# Mutating a minibinder against a DNA-deoxyinosine glycosylase

The starting design was a 70-residue minibinder that laid two helices against a DNA-deoxyinosine glycosylase from an unclassified Candidatus Omnitrophota organism.

Target: MKDTIVGFPPIVNNKSKVLVLGSMPGIRSLELNQYYGHSQNHFWKIISKITSSDVVNSYEARVKILQKNRIALWDVIHSCHRSKTSSDSMIRNAIMNDFEAFFKDYPNIKKVFCNGKTALMLFKNHFSHIKLPVEYLPSTSPAFAKPQDWKLKQWRVLLA

Starting design: QEEEEEEEEIFFFFFNQLVMFEDLVEIGADLVDQGIMTKEQYKKLAERLDESIKKIQKEFEEFLEKLKKQ

Backbone model:
Amino acid sequence: MKDTIVGFPPIVNNKSKVLVLGSMPGIRSLELNQYYGHSQNHFWKIISKITSSDVVNSYEARVKILQKNRIALWDVIHSCHRSKTSSDSMIRNAIMNDFEAFFKDYPNIKKVFCNGKTALMLFKNHFSHIKLPVEYLPSTSPAFAKPQDWKLKQWRVLLA
Amino acid sequence: QEEEEEEEEIFFFFFNQLVMFEDLVEIGADLVDQGIMTKEQYKKLAERLDESIKKIQKEFEEFLEKLKKQ
């Protein structure tokens, strides 16, 4: 018995200048069908602060902030299979998103930022042939043990 | 070919460990939202989970770098 997890389509438009990547949606994000949907994830608050936007709770308003600031959002993994038998939740048969086609369709994107080390390692391992600059950003996960002000300073490079 | 299959198995071994710990991070956050765990208890749990995640990420990175060197 297999369960297919499919990631979200990218948030992007023809004016997008930078791409932010996670590895794949978390449990709560999948339930809500929203990027970074868990209330404890810091992503949306960080985005509001670095863009000098009001903190908003509406997902549609959050997406508009990204688009206004020319920030595209996606994940590295397109889909994967996750076993549901017993306590076995092993991920297998991961299919990556087609980044070559994506960057061809959105040629104004000039830099990739990876939210967390796992996304960075996945992207570099599978897409090292892509010539765009790739940078690490400290994870917005609530588990990432660094002060919020420090994380905020690191994330400001997204708009530099 | 057989080496490539082993390398893929090791790759997914590390990836699955990271996913499992990230799932635990979310489960803990849900327990806070439900009032079962305090924010202070969750902070301690999250710090220990983060330590494990960073350790796995370091080992994973080392594995990937060895693959580059052949």

Helix 1 ran from the target's Leu122, past Ile77 and Ile91, to His38. Helix 2 crossed target residues Ala143 to Ala145 and Lys117 to Asn125. All structures and changes in binding described here were predicted, not measured.

Each mutant was compared with the baseline, the best design up to that point. Mutated residues are the binder's, and their contact partners are the target's.

## The hydrophobic center and the end of helix 2

The first mutation was Phe15 to Leu, where the ring had packed against Met24, Ile77 and Ile91. In terms of predicted binding, it made the binder superior to the starting design, and the mutant became the baseline. Leu15 kept only Ile77, but the binder's Phe12 now reached Ile91. The smaller side chain may have let the helix settle more comfortably.

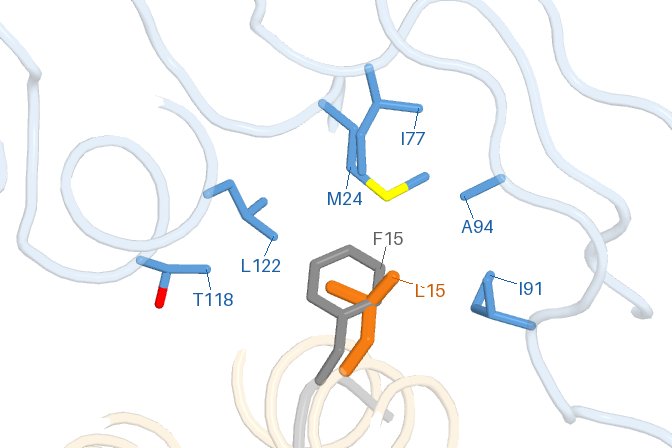
Phe15 to Leu near target Met24, Ile77 and Ile91, with the old side chain gray, the new one orange and target residues blue. Dashes in these pictures mark polar contacts in a single prediction; a bond that most other predictions lack is treated as absent in the text.

Leu64, which rested on Asn125, was changed to Tyr. This sequence was predicted to bind about as tightly as the baseline and was not kept. Tyrosine added packing with Met121 and His126 and a hydrogen bond to His126, so extra contacts did not guarantee a gain.

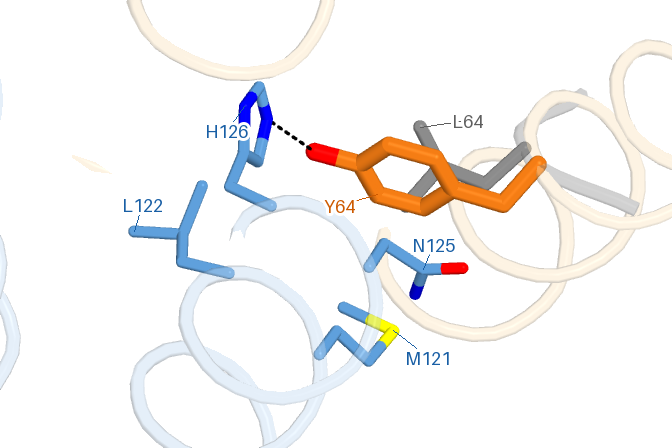
Leu64 to Tyr beside target Met121, Asn125 and His126.

One mutant combined Leu18 to Met, Glu26 to Ile and Asp33 to Glu. Leu18 had packed on Thr118, Glu26 had hydrogen-bonded to the backbone of Ile27 and Arg28, and Asp33 to Ser39 and Gln40. For predicted binding, the combination was strongly detrimental. No reliable pose emerged. Isoleucine cannot make glutamate's side-chain hydrogen bonds, a plausible cause that this mutant did not isolate.

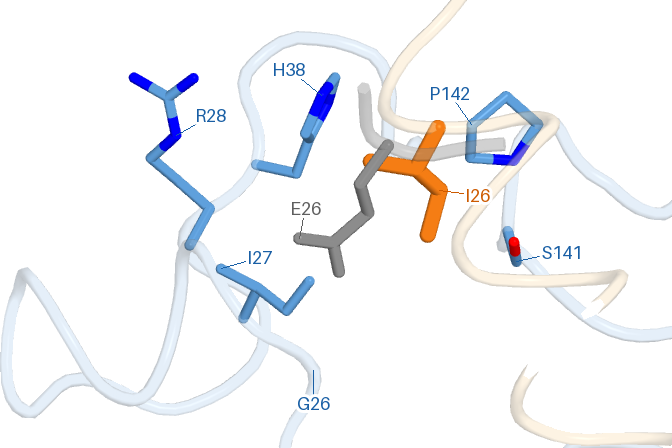
Glu26 to Ile near target Ile27, Arg28 and His38.

Lys68, which had no lasting contact with the target, became Ala. This presumably left binding on par with the baseline, which stood. Alanine made no steady contact either.

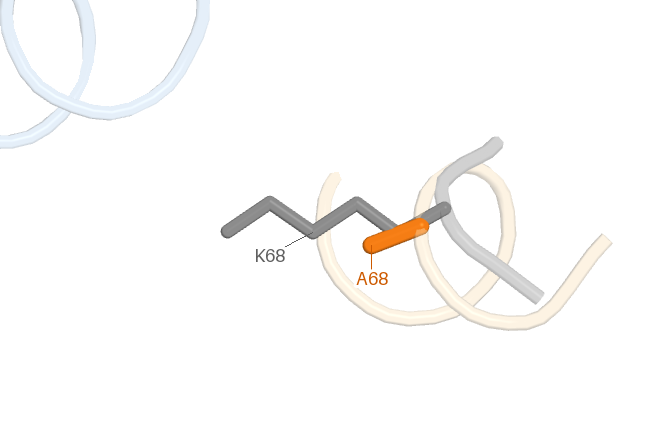
Lys68 to Ala, with no target residue near enough to draw.

## The target's loops and its Met121 helix

Ala46, which lay against Ala143, was changed to Glu. The mutant was predicted to bind more loosely. Glu46 packed on Ala145 instead, and the binder's Glu22 gained a hydrogen bond to Ser141, but its Asp33 lost those to Ser39 and Gln40. A long, charged side chain may have fitted poorly against this largely nonpolar loop.

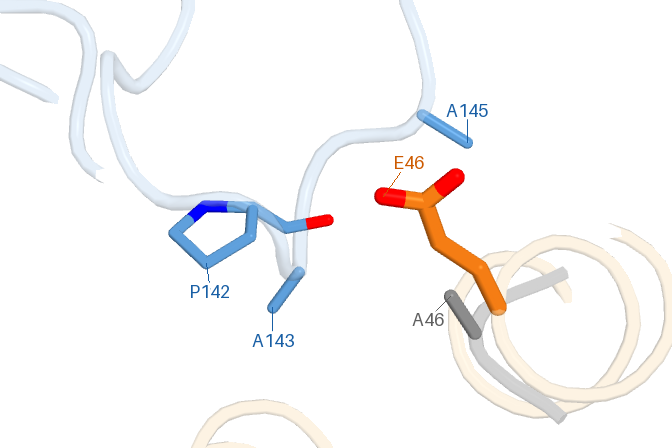
Ala46 to Glu beside target Pro142, Ala143 and Ala145.

Glu26 to Gln, Ala46 to Gly and Gln57 to Asn were tried together. Glu26 and Ala46 sat as before, while Gln57 had packed on Lys117 and Met121 and hydrogen-bonded to Thr118. The computed effect on binding was severely detrimental. Gln26 kept glutamate's contacts, Gly46 only grazed Ala143, and the shorter Asn57 retained just Met121. Lost reach, lost charge or glycine's weakening of the helix could each have contributed.

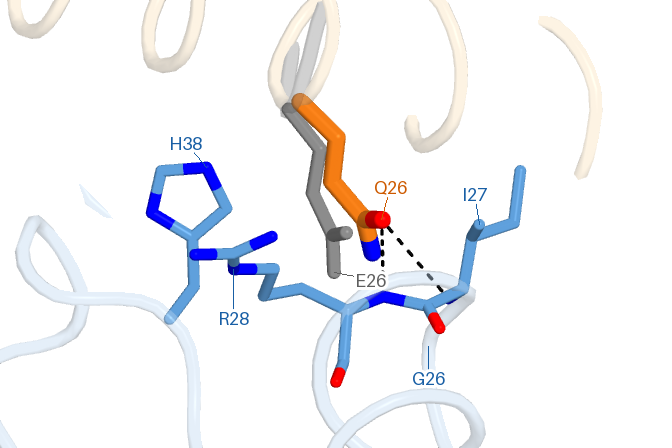
Glu26 to Gln near target Gly26, Ile27, Arg28 and His38.

Glu26 to Gln was also combined with Leu18 to Gly and Tyr42 to Ile. Leu18 had covered Thr118, whereas Tyr42 had only brushed Pro142. In modelled binding, this mutant was far inferior to the baseline. Its pose was too uncertain to interpret, though glycine would remove the side-chain packing on Thr118.

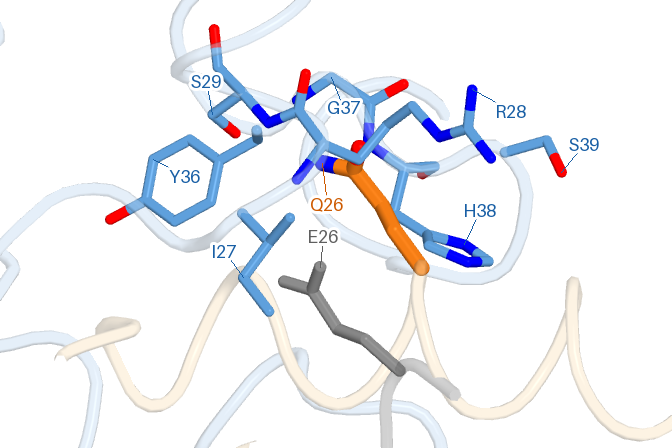
Glu26 to Gln near target Ile27, Arg28 and His38, with the mutant overlaid on the baseline pose.

Leu64, still on Asn125, was next changed to Asn. This sequence was expected to bind much more loosely. Asn64 scarcely reached Asn125, and the binder's Phe12 lost Ile91. Since tyrosine had been tolerated, the position probably needed some nonpolar surface.

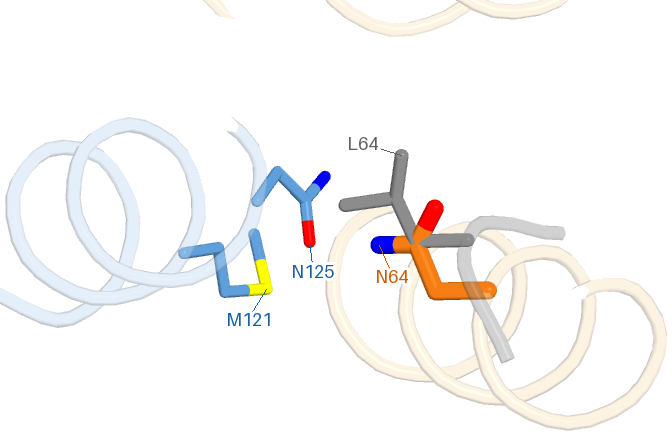
Leu64 to Asn beside target Met121 and Asn125.

## Along helix 1

Phe12, which spread over Ile91, Arg92, Asn93 and Ala94, became Gly. For predicted binding the mutation was beneficial, and it joined Leu15 in the baseline. Gly12 only skimmed Met90 and Ile91, but the binder's Phe11 gained Met96, its Glu22 bonded to Ser141, and its Asn16 switched its hydrogen bond from the backbone of Ile91 to that of Ser89. Removing the ring may have let the helix seat better against this loop.

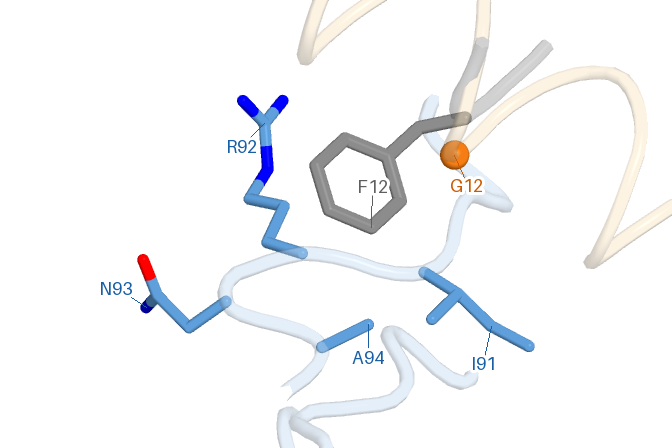
Phe12 to Gly beside target Ile91, Arg92, Asn93 and Ala94.

Another mutant carried Glu26 to Leu, Glu47 to Met and Leu64 to Trp. In this baseline, Glu26 bonded to the Arg28 backbone and to His38, Glu47 grazed Ala145, and Leu64 packed on Met121 and Asn125. The set presumably made binding far inferior. Leu26 kept His38 and reached Pro142 but lost Arg28, Met47 remained peripheral, and Trp64 traded Met121 for His126. The missing Arg28 bond was one possible cause.

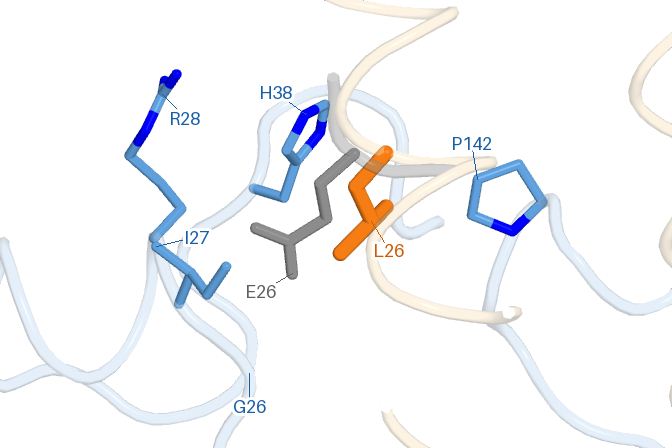
Glu26 to Leu near target Arg28, His38 and Pro142.

Leu15 to Trp came with Ala29 to Pro and Ile53 to Leu. Leu15 had packed on Ile77 and Ile91, Ala29 on Gln40, and Ile53 on no target residue consistently. The sequence was predicted to bind far more loosely and had no dependable pose. Tryptophan may have crowded the site, or proline may have disrupted the helix.

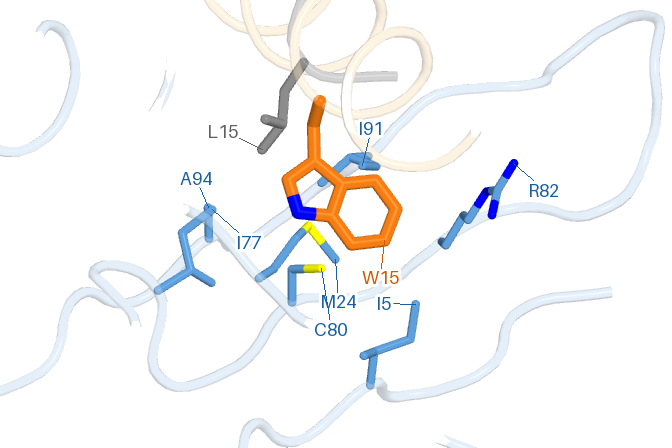
Leu15 to Trp near target Met24, Ile77 and Ile91, with the mutant overlaid on the baseline pose.

Leu15 was then returned to Phe, alongside Leu18 to Met and Ala46 to Gly. The leucines had covered Ile77, Ile91 and Thr118, while Ala46 now just brushed Pro142 and Ala143. For modelled binding, this was highly detrimental. The pose shifted: Phe15 added Thr118, Met121 and Leu122, and Met18 added Lys117 and Met121, but the binder lost its contacts with Met96, Ser89 and Ser141. The larger side chains may have pushed helix 1 out of place.

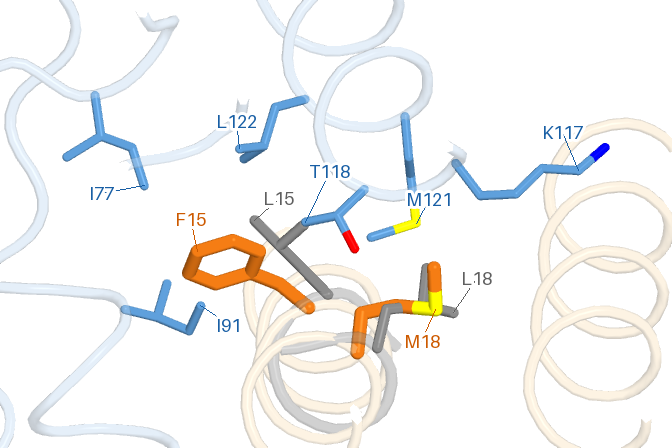
Leu15 to Phe and Leu18 to Met near target Ile77, Ile91, Thr118 and Met121, with the earlier binder overlaid on the mutant's pose.

## The polar rim and the nonpolar patches

Asp33, hydrogen-bonded to Ser39 and Gln40, was changed to Glu on its own. Predicted binding was on par with the baseline, so Asp33 stayed. Glu33 kept only Ser39, and the binder's Asp30 lost a salt bridge to Arg28, suggesting that these rim contacts counted for little.

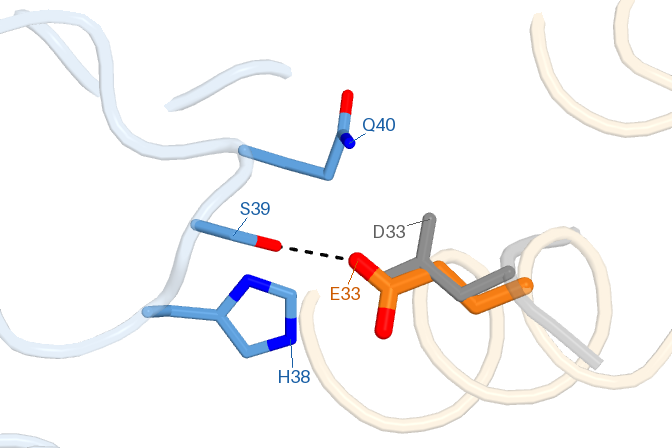
Asp33 to Glu near target His38, Ser39 and Gln40.

Phe60, which covered Met121 and Leu122, became Ile. This sequence was computed to bind much more loosely. Ile60 reached only Met121, and the binder's Glu22 lost Ser141. The shorter, branched side chain apparently could not span the nonpolar patch.

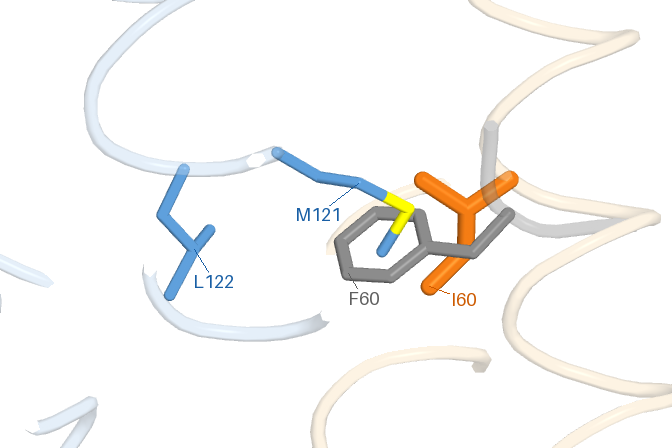
Phe60 to Ile beside target Met121 and Leu122.

Glu26 to Thr, Asp50 to Ala and Leu64 to Lys altered residues that had touched Arg28 and His38, Ala143, and Met121 and Asn125, respectively. Their predicted effect on binding was strongly detrimental. With no trustworthy pose, the contacts offered no explanation.

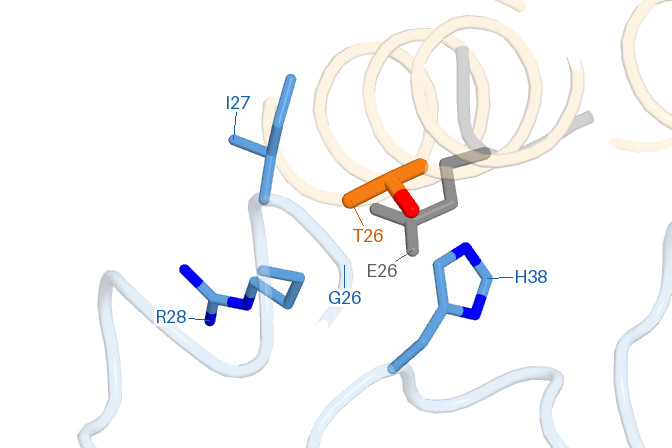
Glu26 to Thr near target Ile27, Arg28 and His38.

Val19 to Phe was combined with Ala46 to Val and Asp50 to Ser. Val19 had packed on Arg82 and Ile91, Ala46 had grazed Pro142 and Ala143, and Asp50 had rested on Ala143. In predicted binding the mutant was superior, and it became the baseline. Phe19 packed on Ser23, Met24, Ile77 and Ile91, Ser50 hydrogen-bonded to the Ala143 backbone, and Val46 stayed marginal. Fuller nonpolar packing and the new bond may both have helped, but no mutation was tested alone.

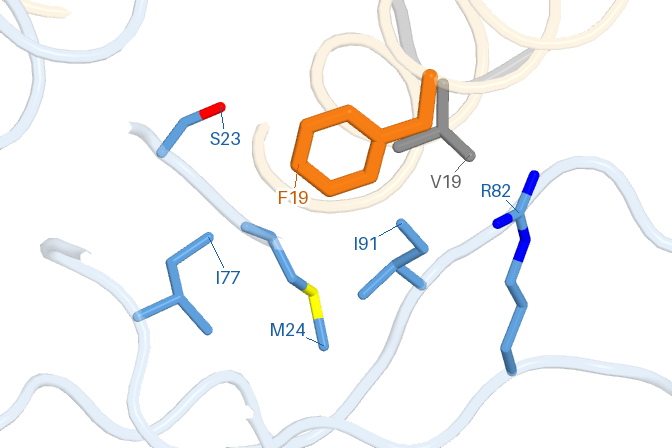
Val19 to Phe among target Ser23, Met24, Ile77, Arg82 and Ile91.

Phe13, in glancing contact with Met90, was changed to Ser. The sequence was predicted to bind about as tightly and was not kept. Serine also just grazed Met90, so the ring had probably contributed little.

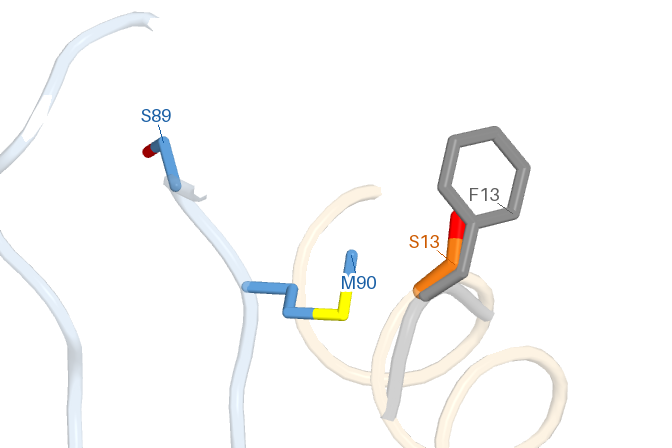
Phe13 to Ser near target Ser89 and Met90.

## What the target wants

The best design carried Gly12, Leu15, Phe19, Val46 and Ser50. It was predicted to bind far better than the start, with a confidently modelled interface.

Final design: QEEEEEEEEIFGFFLNQLFMFEDLVEIGADLVDQGIMTKEQYKKLVERLSESIKKIQKEFEEFLEKLKKQ

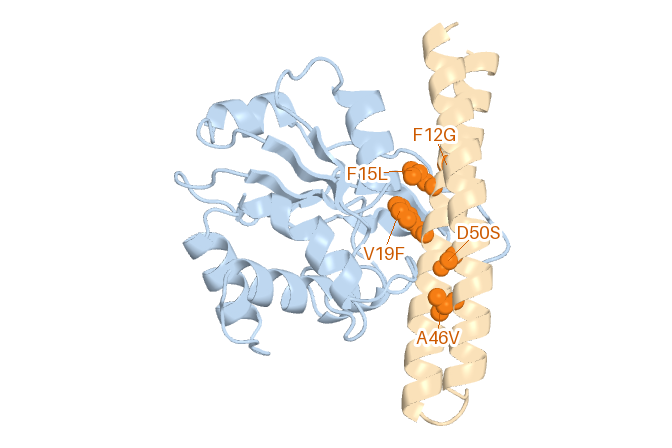
The final complex, with the target pale blue, the binder pale orange and side chains that differ from the start as orange spheres.

The predictions favored bulk in specific places. Against the target's Ile77 and Ile91, binder position 15 did better with leucine than phenylalanine, while a ring at 19 was part of an improved combination. Glycine at 12 outdid phenylalanine and, in the final model, formed a backbone-to-backbone hydrogen bond with target Ile91. On the target's Met121 helix, the predictions favored an aromatic ring at binder position 60 and leucine or tyrosine at 64.

Among the binder's polar residues, Glu26 bonded to the target's Arg28 backbone, Gln57 to Thr118 and Ser50 to the Ala143 backbone. Every mutant replacing Glu26, Gln57 or Leu18 fared far worse, though always with other mutations present, so keeping them is the cautious choice. Binder positions 13, 33 and 68 tolerated the single changes tried. The predictions argued against Glu at 46, Ile at 60 and Asn at 64, and against judging a mutation by its number of contacts.